# Side-chain swaps in a nanobody against phosphoribosylaminoimidazole carboxylase

The target is the ATPase subunit of phosphoribosylaminoimidazole carboxylase from Gammaproteobacteria.

Target sequence: MSLVGARARDGNTVFYPLTHNLHQDGILRTSVAFPQADAGQQEQAESMLSAIMQALNYVGVMAMECFITPEGLLINELAPRVHNSGHWTQNGASISQFELHLRAITGLPLPAPVVNAPSVMVNLIGSTLNYDWLKLPLVHLHWYDKTVHPGRKVGHLNLTDNDTSRLSATLEALSPLLPPEYASSIIWAQSKLK

Starting nanobody, numbered sequentially along the chain: QVQLVESGGGSVQAGGSLRLSCAASGVDFLNSIMGWFRQAPGKQREFVAAIRIGDGTTYYADSVKGRFTITRDNAKNTMYLQMDSLKPEDTAVYYCNAVVQYRDRSDQEYWGQGTQVTVSS

The two are predicted to dock like this:
């Protein structure tokens, strides 16, 4: 799981909900986020990341990838930047991680982002652009305008809706419009939405 | 340390049957979504079937519905694909796939090495 948060120049901190992530060979494939994570895990994750950002006198967005153990959360990785696991915030939050970062570093007000609906992010990795994705009303395309090569992140798709059945149905309709190997990532996302 | 080992591939005549096995080790099998993909020469890898091990929910590609059955044996950490009424177009390398849900890390996708299935007319 991962936590994305930000620290302002005045020491104020704000956070997104803990996000579920699927990886293959260290590459993020898909993320699922809900308006509310497990309250105990969320509180612990926020406390840990806040303490790290304060100790480093950090200003901006930081992501923390963590493990869940019987003794609590363990930090696996820190990213002192906007993070791929927070890309869903572009459509799933009132303020995206990109804008939150800019507000933090320029000294603008840093309110807690509002998250009202479940979101799914699907990374486009080595995938050719397919405008048929845009036939699906819940799909938001973010294209990086890069040359397509195997293994290269070239964009992502964000989906957000209050009705998890509608999200799941949209994911099912999306799957045949993606390369066939995406089917496992789509099934994974649908399983998280249940 | 995750290993997915396919077995049960081979050659059969059209209309015949095969049973593929995928033994999983180094994973929390009960918290996995296990599946099969296949790739014919010159074609893209395609989805065949999947099963959510925890509750037994199954998913099938339309091209195999009614002919293939995915099952699990939780005691052996093994997933099976029963392939009946085989057709020449089912000829491919079949890959075991696992999406493993972890409590202590991000969820991970793994692939087996593949097993050849050949269906002659």

All structures and binding changes here come from computer predictions, and none has been measured.

## Q101F

The first swap puts phenylalanine in place of CDR3 residue Q101, which hydrogen-bonds to the target's K192. Computed binding goes up, and this mutant becomes the reference. The ring rests against target residues W188 and K192, so added nonpolar contact probably outweighs the lost hydrogen bond in this setting.

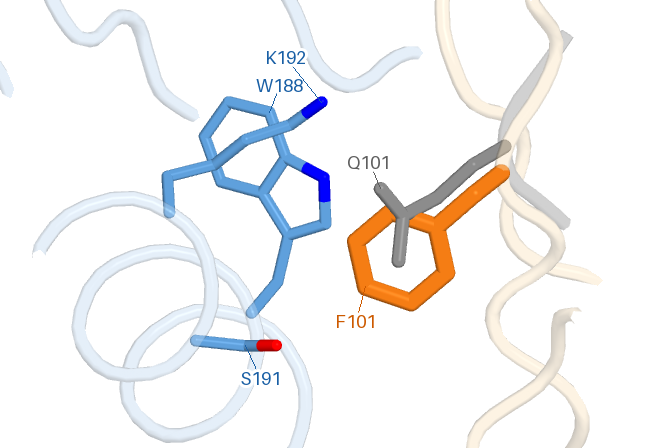
Q101F near target W188, S191 and K192, with the old side chain gray, the new one orange and the target's residues blue. Throughout, dashed lines are the polar contacts of just the one model drawn; only those that persist from model to model count as bonds in the text.

## R52Y

R52, in CDR2, lies against the target's K194 despite their shared positive charge. With tyrosine here, predicted binding is weaker. The ring hardly reaches K194, suggesting that the long arginine's contact is worth more than relief from repulsion.

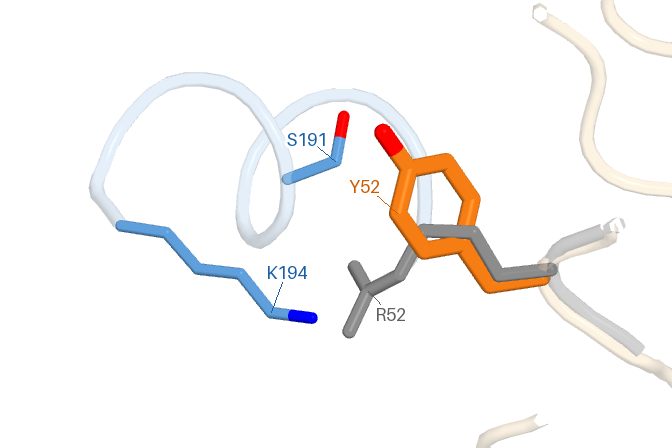
R52Y with target S191 and K194.

## Y59F

This swap removes the hydroxyl from CDR2 residue Y59, which leans on the target's I187. Computed binding stays about level, and the reference keeps its tyrosine. Phenylalanine meets I187 too, so the ring seems to be the useful part.

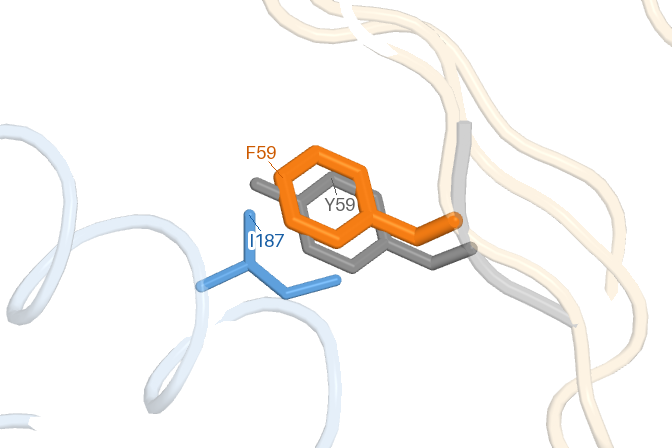
Y59F beside target I187.

## S106L

Leucine replaces S106, a CDR3 residue touching N21 and H23 on a target strand. The mutant is a far poorer predicted binder. It cannot be placed reliably on the target, perhaps because a bulky, nonpolar group crowds the loop against that strand.

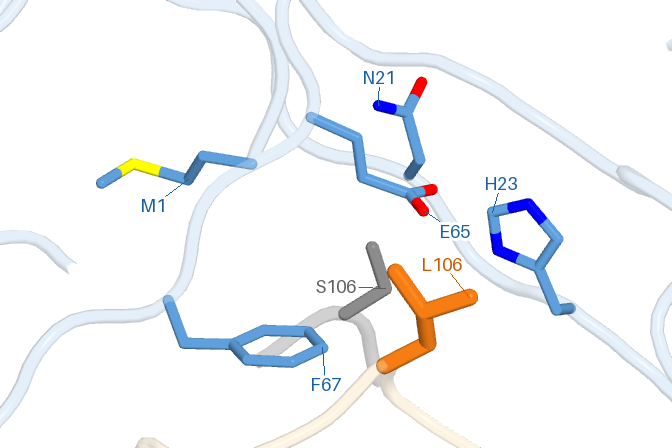
S106L among target M1, N21, H23, E65 and F67.

## F101I and E109D

Two CDR3 residues change together. F101 contacts the target's W188 and K192, while E109 pairs its backbone with target H23, touches Q24 and hydrogen-bonds to S184. Computed binding goes down sharply, and no dependable binding arrangement emerges. Both new side chains have less reach, but neither swap can be singled out.

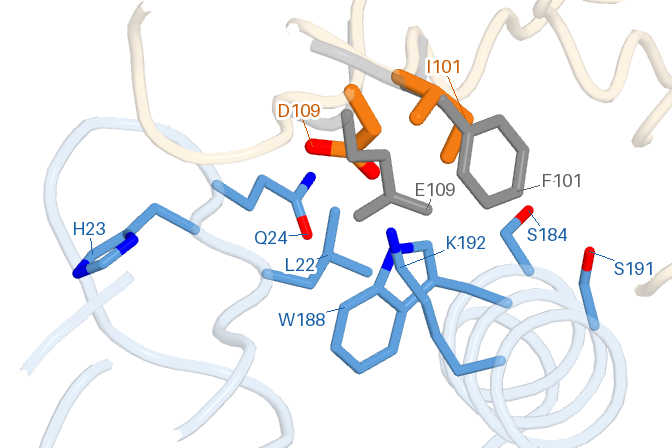
F101I and E109D with target L22, H23, Q24, S184, W188, S191 and K192.

## E109W

Now E109 alone, with its contacts to target H23, Q24 and S184, gives way to tryptophan. This mutant is expected to be a much weaker binder, and its position on the target is uncertain. A broad, rigid ring may not fit between the strand carrying Q24 and the helix carrying S184.

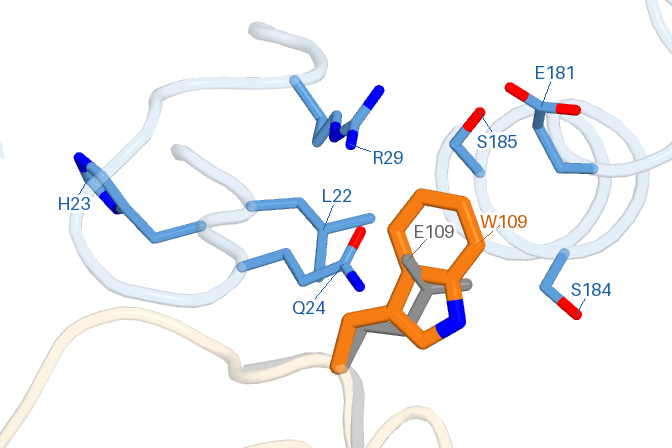
E109W amid target L22, H23, Q24, R29, E181, S184 and S185.

## T57A and Q108N

T57 in CDR2 only grazes the target's K194, and Q108 in CDR3 rests on target H23. Shortening both is computed to be unfavorable. A57 makes no lasting contact, while N108 trades contact with H23 for a hydrogen bond to the target backbone at Q24. That may be a poor exchange, though either swap could be responsible.

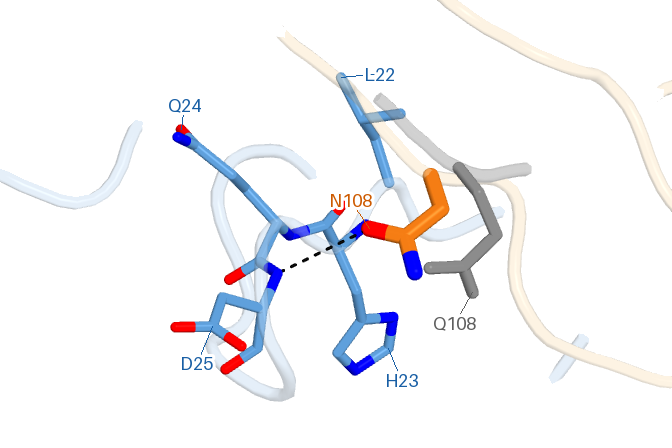
Q108N near target L22, H23, Q24 and D25.

## E109M

Methionine is next at CDR3 position 109, where glutamate meets target H23 and Q24 and hydrogen-bonds to S184. Predicted binding is much stronger, and the mutant takes over as the reference.

M109 keeps the backbone pairing with H23 and nestles among the target's L22, Q24, S184 and S185. The nanobody's N97 now hydrogen-bonds to S184, and its W111 to Q24. A slim, flexible, uncharged chain probably fills this space without the cost of burying a carboxylate or fitting in a large ring.

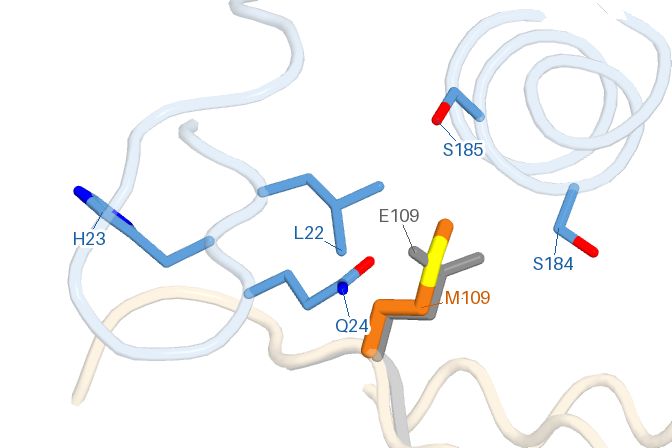
E109M surrounded by target L22, H23, Q24, S184 and S185.

## A50P and S106G

A50, in CDR2, brushes the target's I187, and S106 in the current reference hydrogen-bonds to target H23 and E65. With proline and glycine in their places, computed binding goes down. P50 gains contact with I187, but the nanobody's Y59 loses its own, and G106 merely skims target F67. Lost hydrogen bonds or altered backbone flexibility could each contribute.

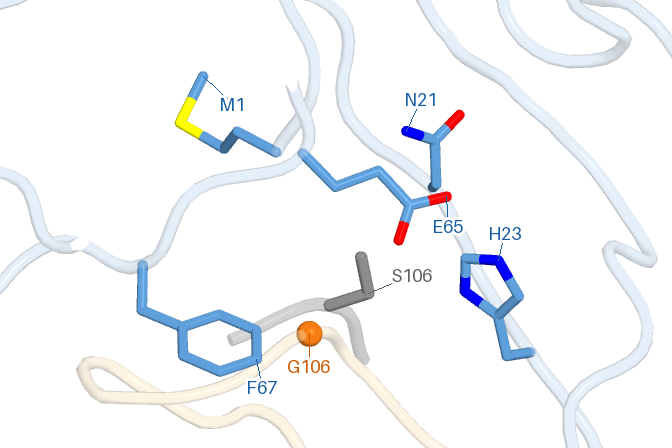
S106G with target M1, N21, H23, E65 and F67.

## R52Y and Q108E

In the reference, R52 touches the target's K194 and hydrogen-bonds to S191, while Q108 lies on target H23. The double mutant is a much poorer predicted binder. Y52 gives up the S191 bond and scarcely meets K194, whereas E108 stays on H23 and bonds to the backbone of target D25. R52Y was already unfavorable alone, and a new negative charge near D25 may add to the cost.

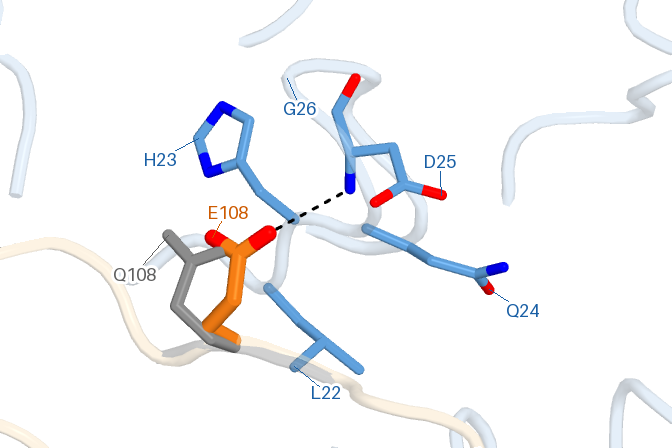
Q108E alongside target L22, H23, Q24, D25 and G26.

## S32T

This swap adds a methyl group to CDR1 residue S32, which has no consistent contact with the target. Predicted binding is essentially unchanged, so the swap is not kept. Threonine also stays clear of the target, which likely explains the indifference despite a few shifted contacts elsewhere.

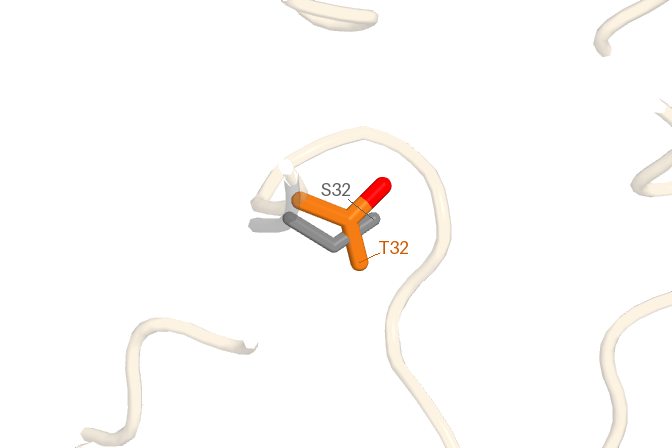
S32T, with no target residue near enough to draw.

## I33T and F101Y

Both swaps introduce a hydroxyl along the target's C-terminal helix, where CDR1 residue I33 contacts I187 and F101 covers W188, S191 and K192. The pair is computed to be unfavorable. T33 almost loses I187. Y101 hydrogen-bonds to S191, but the nanobody's R52 stops doing so. Reduced nonpolar contact at position 33 is a plausible cause, although the swaps are not separated.

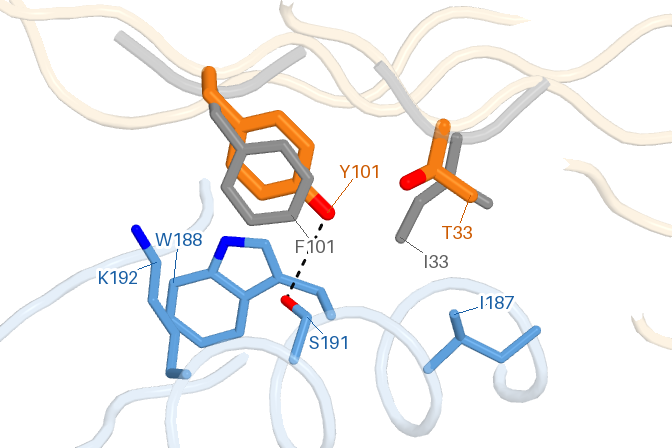
I33T and F101Y by target I187, W188, S191 and K192.

## V99W and Q108G

In CDR3, V99 sits against the target's S184 and W188, and Q108 against target H23. Enlarging the first and removing the second's side chain makes predicted binding far weaker. The complex has no trustworthy predicted geometry; crowding at the helix, a looser loop or both might be to blame.

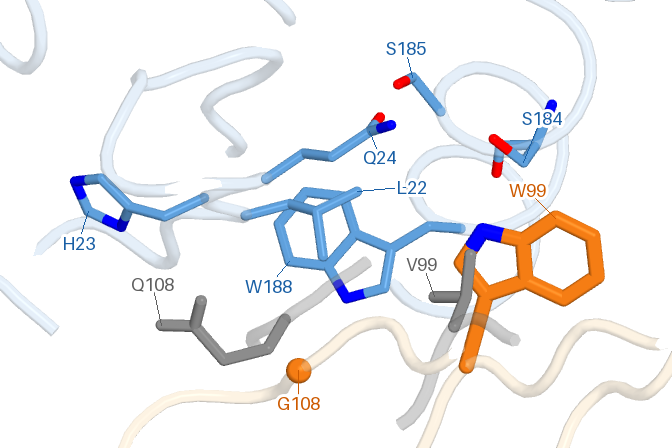
V99W and Q108G with target L22, H23, Q24, S184, S185 and W188.

## D107N

CDR3 residue D107 pairs its backbone with the target's N21 and H23, touches L22 and W188, hydrogen-bonds to W188 and forms a salt bridge with K192. When asparagine replaces it, computed binding goes down steeply, leaving no reliable placement. The amide drops the charge and turns an acceptor into a donor while keeping the bulk, which may suit this site poorly, but the cause remains open.

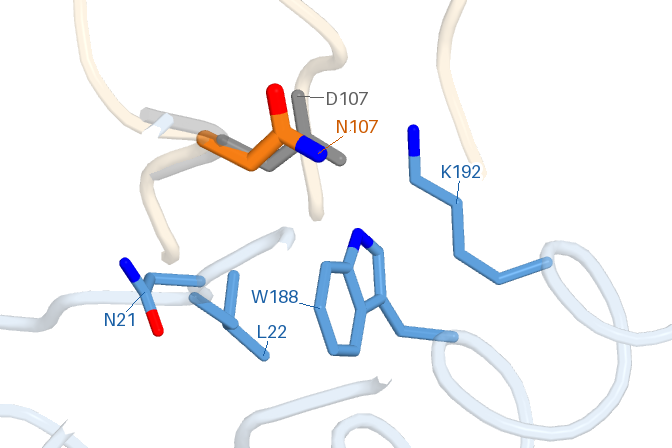
D107N near target N21, L22, W188 and K192.

## D107Y

Tyrosine now replaces the same aspartate, which links the target's strand at L22 to its helix at W188 and K192. The mutant is expected to be a far weaker binder. Again the nanobody finds no convincing position, possibly because the ring is too large for the gap.

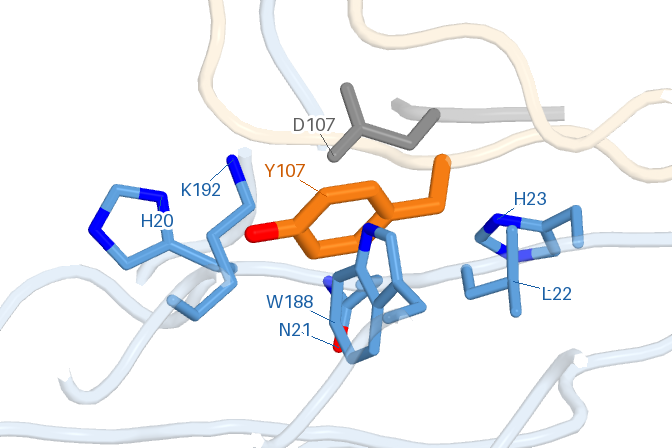
D107Y laid onto the reference's pose, with target H20, N21, L22, H23, W188 and K192.

## I33L

I33 of CDR1, in contact with the target's I187, changes to its isomer leucine. The result is a poorer predicted binder. L33 still meets I187, so the contacts do not explain the drop; the branching of the side chain may matter.

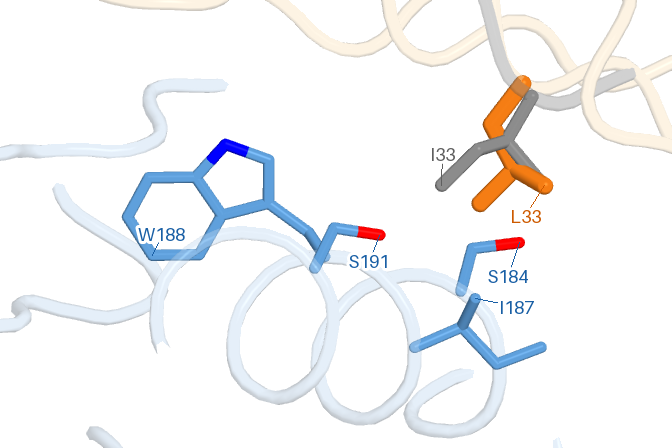
I33L facing target S184, I187, W188 and S191.

## F101T and D107S

Small hydroxyl-bearing residues replace two CDR3 neighbors of the target's W188. F101 also covers target S191 and K192, while D107 bonds to W188, N21 and H23 and makes the K192 salt bridge. Computed binding goes up, and both swaps enter the reference.

T101 only lightly touches W188 and K192. S107 loses the salt bridge and the N21 pairing, but keeps the contact with L22 and the bonds to H23 and W188. The nanobody's I33 gains contact with W188, its V99 with L22 and its D104 with target F67. Smaller side chains may let the loop settle differently, though neither swap can be credited alone. The salt bridge appears dispensable in this combination.

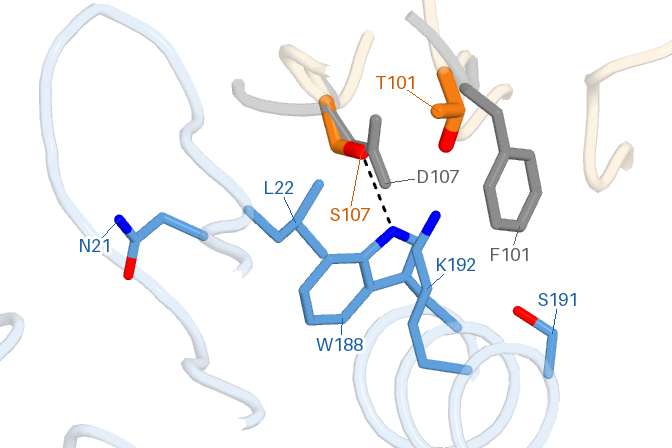
F101T and D107S with target N21, L22, W188, S191 and K192.

## The resulting design

The best design differs from the start by Q101T, D107S and E109M. It has a confidently modelled interface and is expected to be a much stronger binder.

Final sequence: QVQLVESGGGSVQAGGSLRLSCAASGVDFLNSIMGWFRQAPGKQREFVAAIRIGDGTTYYADSVKGRFTITRDNAKNTMYLQMDSLKPEDTAVYYCNAVVTYRDRSSQMYWGQGTQVTVSS

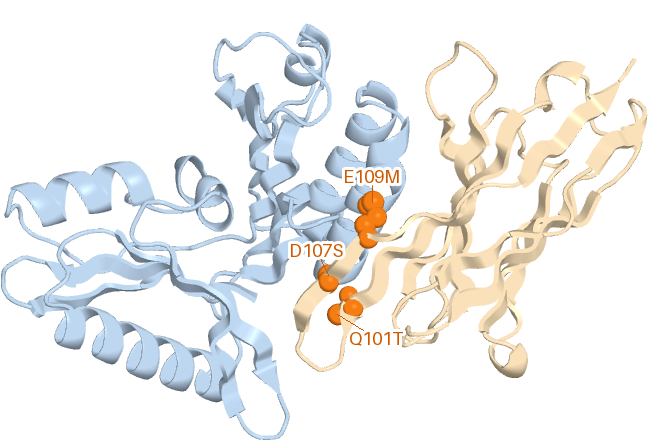
The whole final complex, with the target pale blue, the nanobody pale orange and the side chains that differ from the start as orange spheres.

## What this target wants

The predictions favor a CDR3 that pairs its backbone with the target's H23 and fills the space between that strand and the helix bearing S184 and W188. At nanobody position 109, they prefer flexible, nonpolar methionine to glutamate or tryptophan. At 107, they favor a compact residue that hydrogen-bonds to W188: aspartate with F101 or, better, serine with T101.

Along the helix, the predictions support keeping the nanobody's I33 and an aromatic ring at 59 against target I187, and R52 beside target K194. V99, S106 and Q108 are sensible to retain, although swaps at 99 and 108 were only tried in pairs. The main things to avoid are bulky replacements at 106, 107 and 109, and asparagine at 107 alongside F101.